# Fitting a minibinder to a Roadblock/LC7 domain

This site asks a binder to satisfy two kinds of chemistry at once. Aromatic and aliphatic side chains surround a glycine, forming a surface that needs a close nonpolar fit, while nearby arginine and lysine side chains need water or polar partners. The target is a bacterial Roadblock/LC7 domain-containing protein, and the binder has 68 residues. All structures and binding outcomes here are computed predictions, not measurements.

Target sequence: MNHKKQQYIMPTPGGAYYLVQDGSDNWRKNVLKCLFSAKKSLPLNHETLSKIFETGNKENLQYKIEKCKQLKLIQVIDEEVSAPAGQLEESLNQFIAKFSQIGHVLLSDSQGFCITNHGFPHEMSEEISVLSADIAIMHKRRAVNINKKLSLNSQAWSIVDASGNSCLGFWPININNEVFVLTIEGVPFFNQAAMVSLVWTLYLRYGNK

Starting binder: MRVIIRLRGDNVLVTLITDKGDELEIIAYKDDPEELEIISFFTGWVIASEYAPNGPITVTVEFIDENN

The binder's helix lays Ile38, Phe41, Phe42 and Trp45 across the nonpolar surface. Its third strand forms a backbone hydrogen bond from Ile27 to target Gln70, and its Asp32, Glu34 and Glu35 pair with target Arg28. Each trial mutates the binder, starting from the best design so far, and is compared with that design.

## Trial 1: Ala28 to Trp

Ala28, on the third strand, just grazes target Leu71. Carrying Trp here, the binder is predicted to attach far less firmly. No reliable bound arrangement emerges, so the new contacts are unknown, but the indole probably cannot fit where a methyl group sat. Ala28 stays.

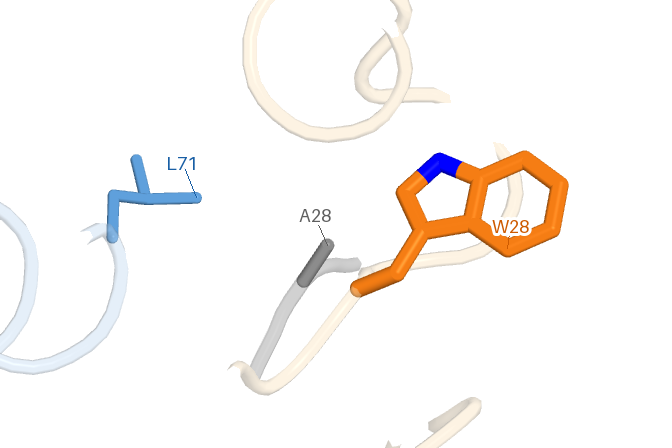
Ala28 to Trp near target Leu71, with the variant overlaid on the earlier pose, the old side chain gray, the new one orange and the target blue. Each close-up shows one of several predicted models, with close polar atoms joined by dashes; the text goes by what most predictions agree on, which may be fewer bonds.

## Trial 2: Ile26 to Phe and Tyr29 to Trp

On the same strand, Ile26 rests against target Leu71, and Tyr29 brushes target Lys67. The prediction for this pair is roughly affinity-neutral. Phe26 reaches target Lys72 as well as Leu71, and binder Glu25 gains a backbone hydrogen bond to that lysine, while Trp29 remains marginal. The added contacts bring no evident benefit, and neither mutation is kept.

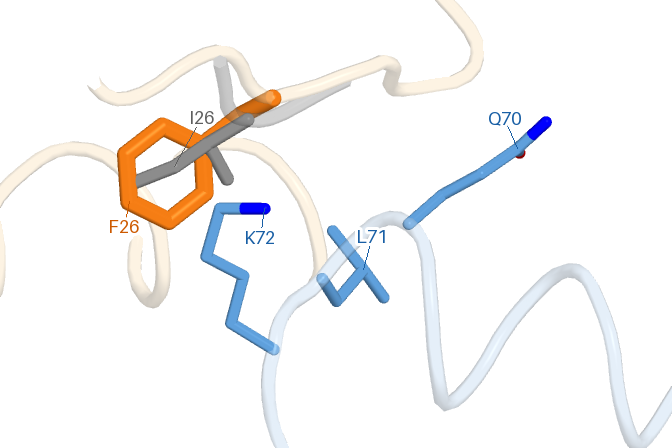
Ile26 to Phe beside target Gln70, Leu71 and Lys72.

## Trial 3: Trp45 to Phe

Consider Phe in place of helical Trp45, which covers target Pro13, Gly14, Tyr17, Phe190 and Asn191. This mutation leaves modelled binding about the same. Phe retains every partner except Pro13, suggesting that a smaller aromatic ring can do most of the work. The design keeps Trp45.

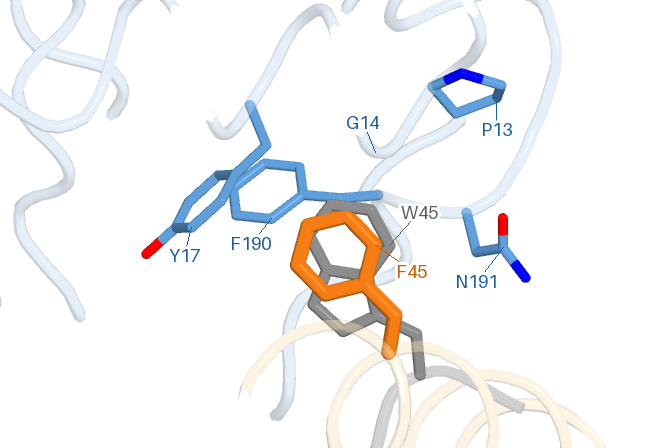
Trp45 to Phe among target Pro13, Gly14, Tyr17, Phe190 and Asn191.

## Trial 4: Tyr29 to Asp

Tyr29 makes only glancing contact with target Lys67. With Asp here, the binder is expected to hold more firmly. Asp29 also scarcely reaches the lysine, and binder Glu35 stops packing against it, so direct contacts do not explain the gain. Attraction between opposite charges, which acts at a distance, may. Asp29 is carried forward.

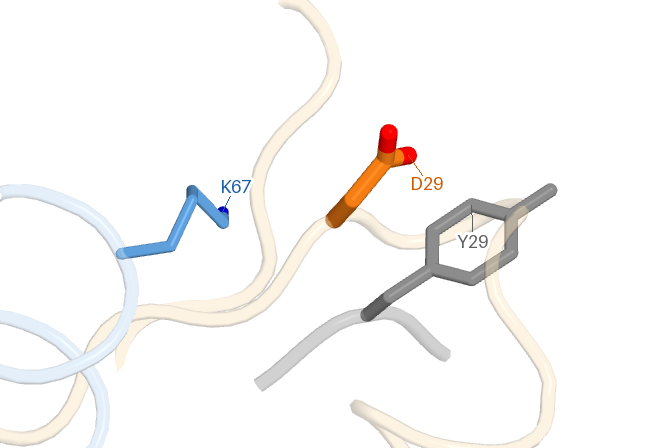
Tyr29 to Asp near target Lys67.

## Trial 5: Phe42 to Arg and Trp45 to Val

In the helix, Phe42 lies against target Gly14 and Lys72, while Trp45 covers the adjoining patch around target Tyr17. The computed effect is strongly affinity-reducing, and the binder cannot be placed with confidence. Arg may bring positive charge into a nonpolar space beside a lysine, and Val is small and poorly suited to helices. Either could be responsible, and both are dropped.

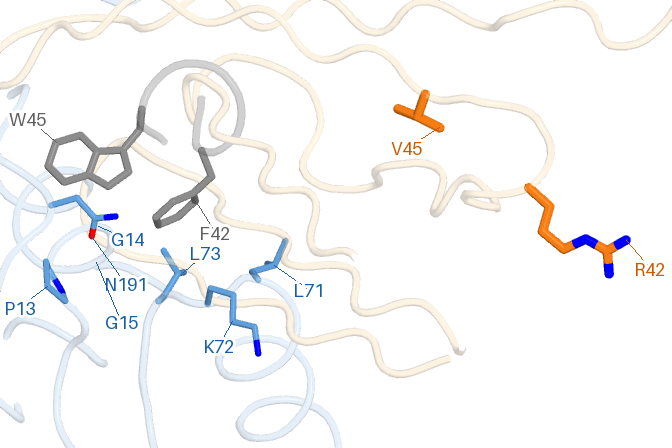
Phe42 to Arg and Trp45 to Val, overlaid on the earlier pose, with target Pro13, Gly14, Gly15, Leu71, Lys72, Leu73 and Asn191.

## Trial 6: Asp29 to Gln

Consider replacing Asp29, at the fringe of target Lys67, with Gln. Predicted binding worsens. Gln29 is just as peripheral, but contacts shift elsewhere: binder Glu34 gains target Tyr18, while binder Phe42 and Ser49 lose target Gly14 and Asn191, respectively. Since Asp outperforms both uncharged Tyr and Gln, its negative charge is the likely advantage. Asp29 stays.

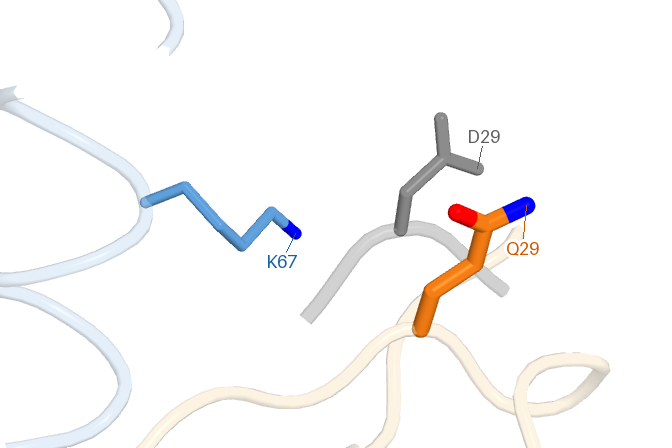
Asp29 to Gln near target Lys67.

## Trial 7: Phe42 to Met

The ring of Phe42 meets target Gly14 and Lys72. Carrying Met instead, the binder is predicted to attach far more firmly. Met42 keeps both partners. Binder Trp45 gains a hydrogen bond to target Asn191 and binder Ile38 gains contact with target Leu73, although binder Ser49 and Tyr51 lose some contacts. A flexible nonpolar chain plausibly lets the helix settle better than a rigid ring does. Met42 joins Asp29 in the best design so far.

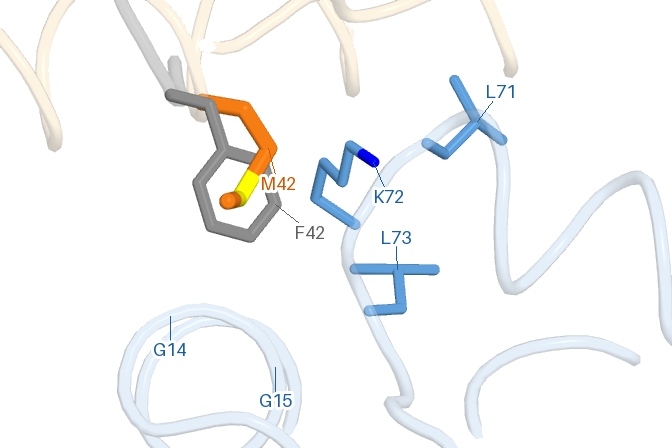
Phe42 to Met among target Gly14, Gly15, Leu71, Lys72 and Leu73.

## Trial 8: Ala28 to Val and Ile38 to Ala

Ala28 lightly touches target Leu71, and helical Ile38 nestles among target Tyr18, Arg28, Leu71 and Leu73. The prediction for the pair is a large loss of affinity. Ala38 no longer reaches target Tyr18 or Leu73, and Val28 skims target Lys67. The backbone of binder Ile27 now bonds to target Lys67 instead of Gln70, and binder Asp32 loses its salt bridge. A cavity under the helix and a displaced strand may both contribute. Neither mutation is kept.

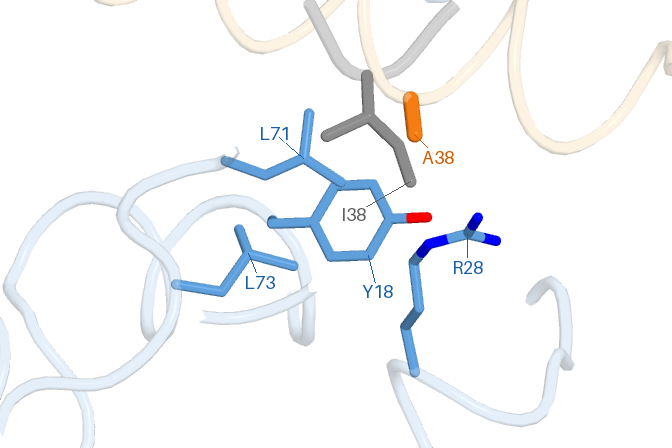
Ile38 to Ala with target Tyr18, Arg28, Leu71 and Leu73.

## Trial 9: Trp45 to Met and Tyr51 to Leu

Trp45 covers its patch and hydrogen-bonds to target Asn191. Farther along the helix, Tyr51 hydrogen-bonds to target Asn165 and leans on target Val187. Consider Met and Leu in their places, which together weaken modelled binding. Met45 keeps the same neighbors without the hydrogen bond, while Leu51 loses both partners and only grazes target Gln101. Losing either polar aromatic side chain could explain the result, and both mutations are discarded.

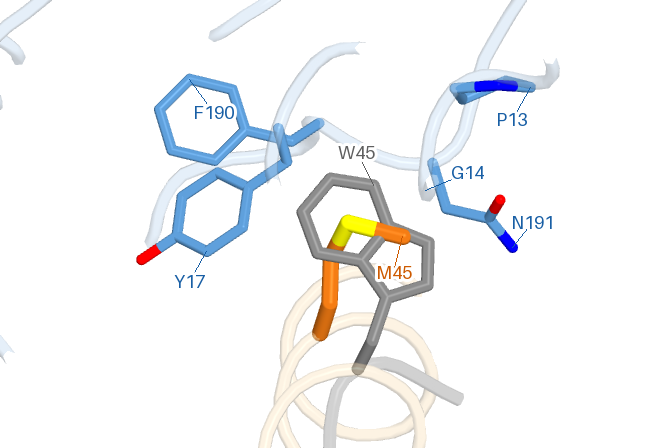
Trp45 to Met among target Pro13, Gly14, Tyr17, Phe190 and Asn191.

## Trial 10: Met42 to Gln and Trp45 to Phe

Met42 contacts target Gly14 and Lys72, and Trp45 spans the patch between target Pro13 and Asn191. With Gln and Phe, the binder is expected to hold far less firmly, and no dependable complex is obtained. Because Phe45 alone is tolerated in trial 3, suspicion falls on burying the polar amide of Gln42. That trial uses an earlier design, however, so the inference is tentative. Met42 and Trp45 stay.

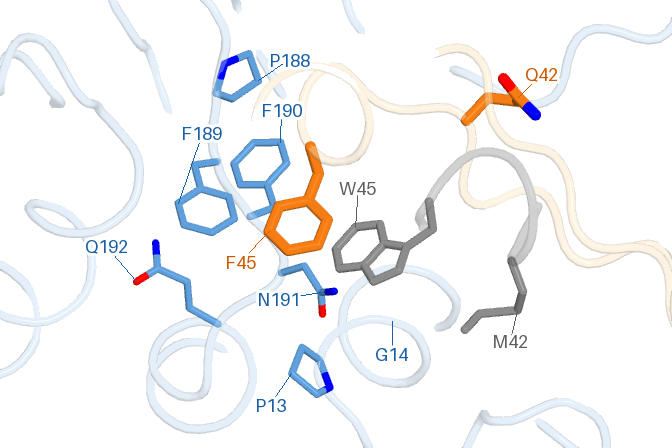
Met42 to Gln and Trp45 to Phe, overlaid on the earlier pose, with target Pro13, Gly14 and Pro188 through Gln192.

## Trial 11: Pro53 to Lys

Pro53, at the far end of the helix, sits against target Phe189. Lys here is computed to be about affinity-neutral. It maintains that contact, probably through its methylene groups, while binder Ser49 loses a hydrogen bond to target Asn191. The mutation is not adopted in this trial.

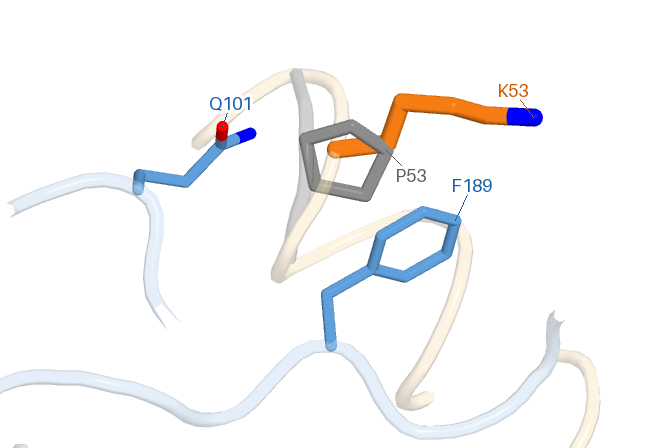
Pro53 to Lys near target Gln101 and Phe189.

## Trial 12: Leu24 to Thr

Leu24, on the third strand, lies alongside target Lys72. Consider the smaller, more polar Thr, which leaves predicted binding essentially alone. Thr24 still meets the lysine, so this contact apparently does not require a large hydrophobic group. Leu24 stays.

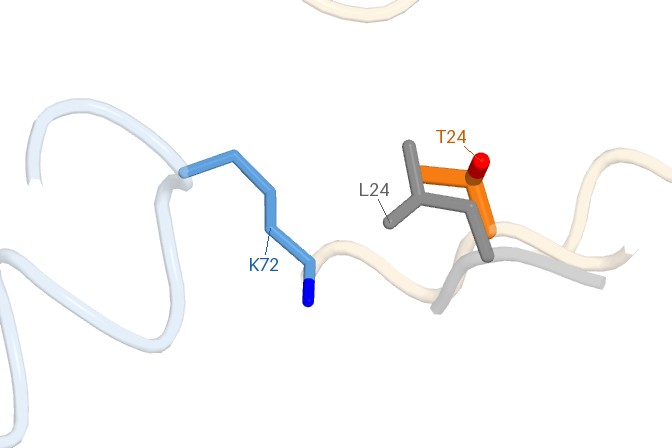
Leu24 to Thr beside target Lys72.

## Trial 13: Leu24 to Ile

Leu24, still against target Lys72, now becomes its isomer. Carrying Ile, the binder is predicted to attach about as firmly as before. The lysine contact persists, and binder Glu37 gains a hydrogen bond to target Asn153. Branching seems to matter little here, and Leu24 is retained.

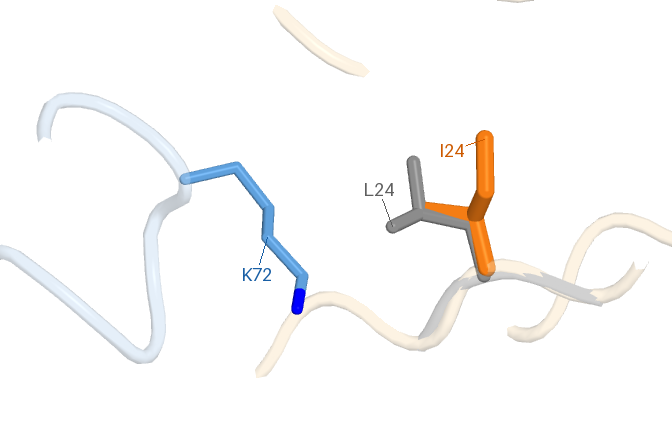
Leu24 to Ile beside target Lys72.

## Trial 14: Phe41 to Tyr

Helical Phe41 fits against target Tyr17, Tyr18 and Gln21. Adding a hydroxyl to make Tyr is modelled as strongly affinity-reducing. Tyr41 hydrogen-bonds to the target backbone at Gly14 and Tyr18, but of its packing partners only Tyr17 remains. Binder Met42 also loses target Lys72, and binder Asp32 loses its salt bridge. Accommodating the hydroxyl probably shifts the helix, showing how new hydrogen bonds can cost more than they return. Phe41 stays.

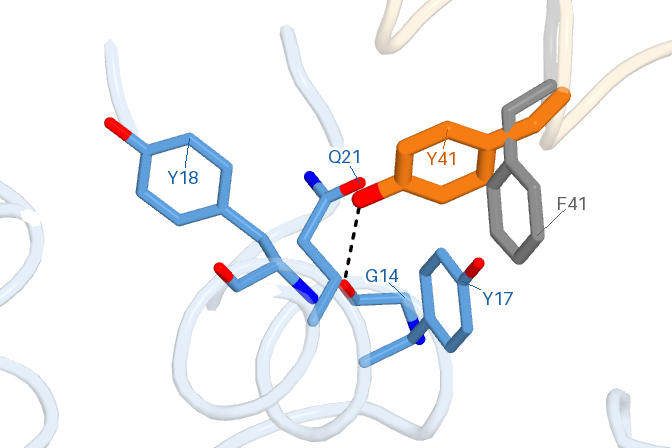
Phe41 to Tyr, with the old binder overlaid on the new pose, among target Gly14, Tyr17, Tyr18 and Gln21.

## Trial 15: Val46 to Tyr and Pro53 to Lys

Helical Val46 has no consistent target partner, while Pro53 touches target Phe189. Consider Tyr and Lys here, which together improve predicted binding. Tyr46 just reaches target Lys72 and Asn191, and Lys53 keeps the Phe189 contact. Lys53 alone makes little difference to the same design in trial 11, which points to Tyr46 or the combination, although such light contacts do not fully explain the gain. Both are carried forward.

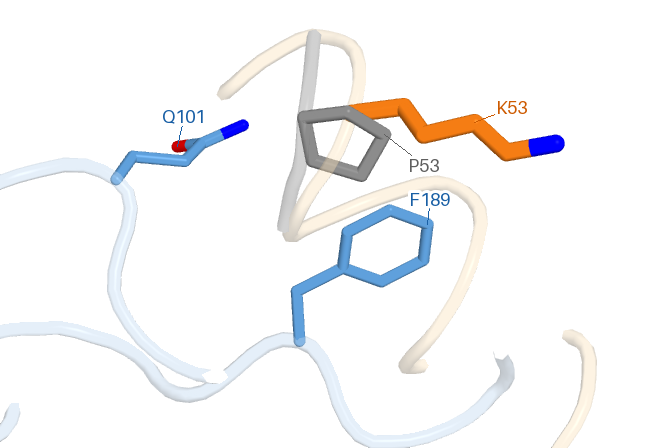
Pro53 to Lys with target Gln101 and Phe189.

## What this target wants from a binder

The best design overall comes from trial 15 and combines Tyr29 to Asp, Phe42 to Met, Val46 to Tyr and Pro53 to Lys. Its interface is modelled with confidence, and it is predicted to bind far better than the starting design.

Final binder: MRVIIRLRGDNVLVTLITDKGDELEIIADKDDPEELEIISFMTGWYIASEYAKNGPITVTVEFIDENN

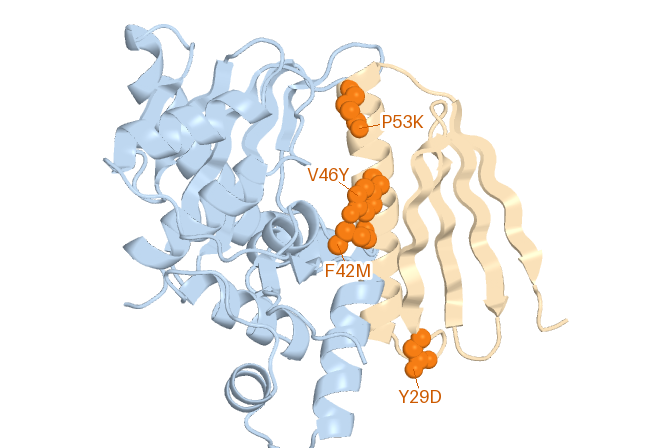
The final complex, with the target pale blue, the binder pale orange and side chains that differ from the start as orange spheres.

The predictions favor a nonpolar helical face built from binder positions 38, 41, 42 and 45. Ile38 fills the space by target Tyr18, Leu71 and Leu73, Phe41 meets the target's tyrosines, and flexible Met42 lies over target Gly14. Position 45 suits an aromatic ring, with Trp also offering a hydrogen bond to target Asn191.

Around this core, the favored design places acidic side chains at 29, 32, 34 and 35, near target Arg28 and Lys67. It keeps a small Ala28 beside the backbone bond from Ile27 to target Gln70, and carries Tyr at 46 and 51. Binder positions 24 and 53 tolerate the alternatives tried.

The predictions argue against great bulk at 28 and a hydroxyl at 41. Less certainly, because the evidence comes from paired mutations, they also disfavor shrinking Ile38 or placing a polar or charged side chain at 42.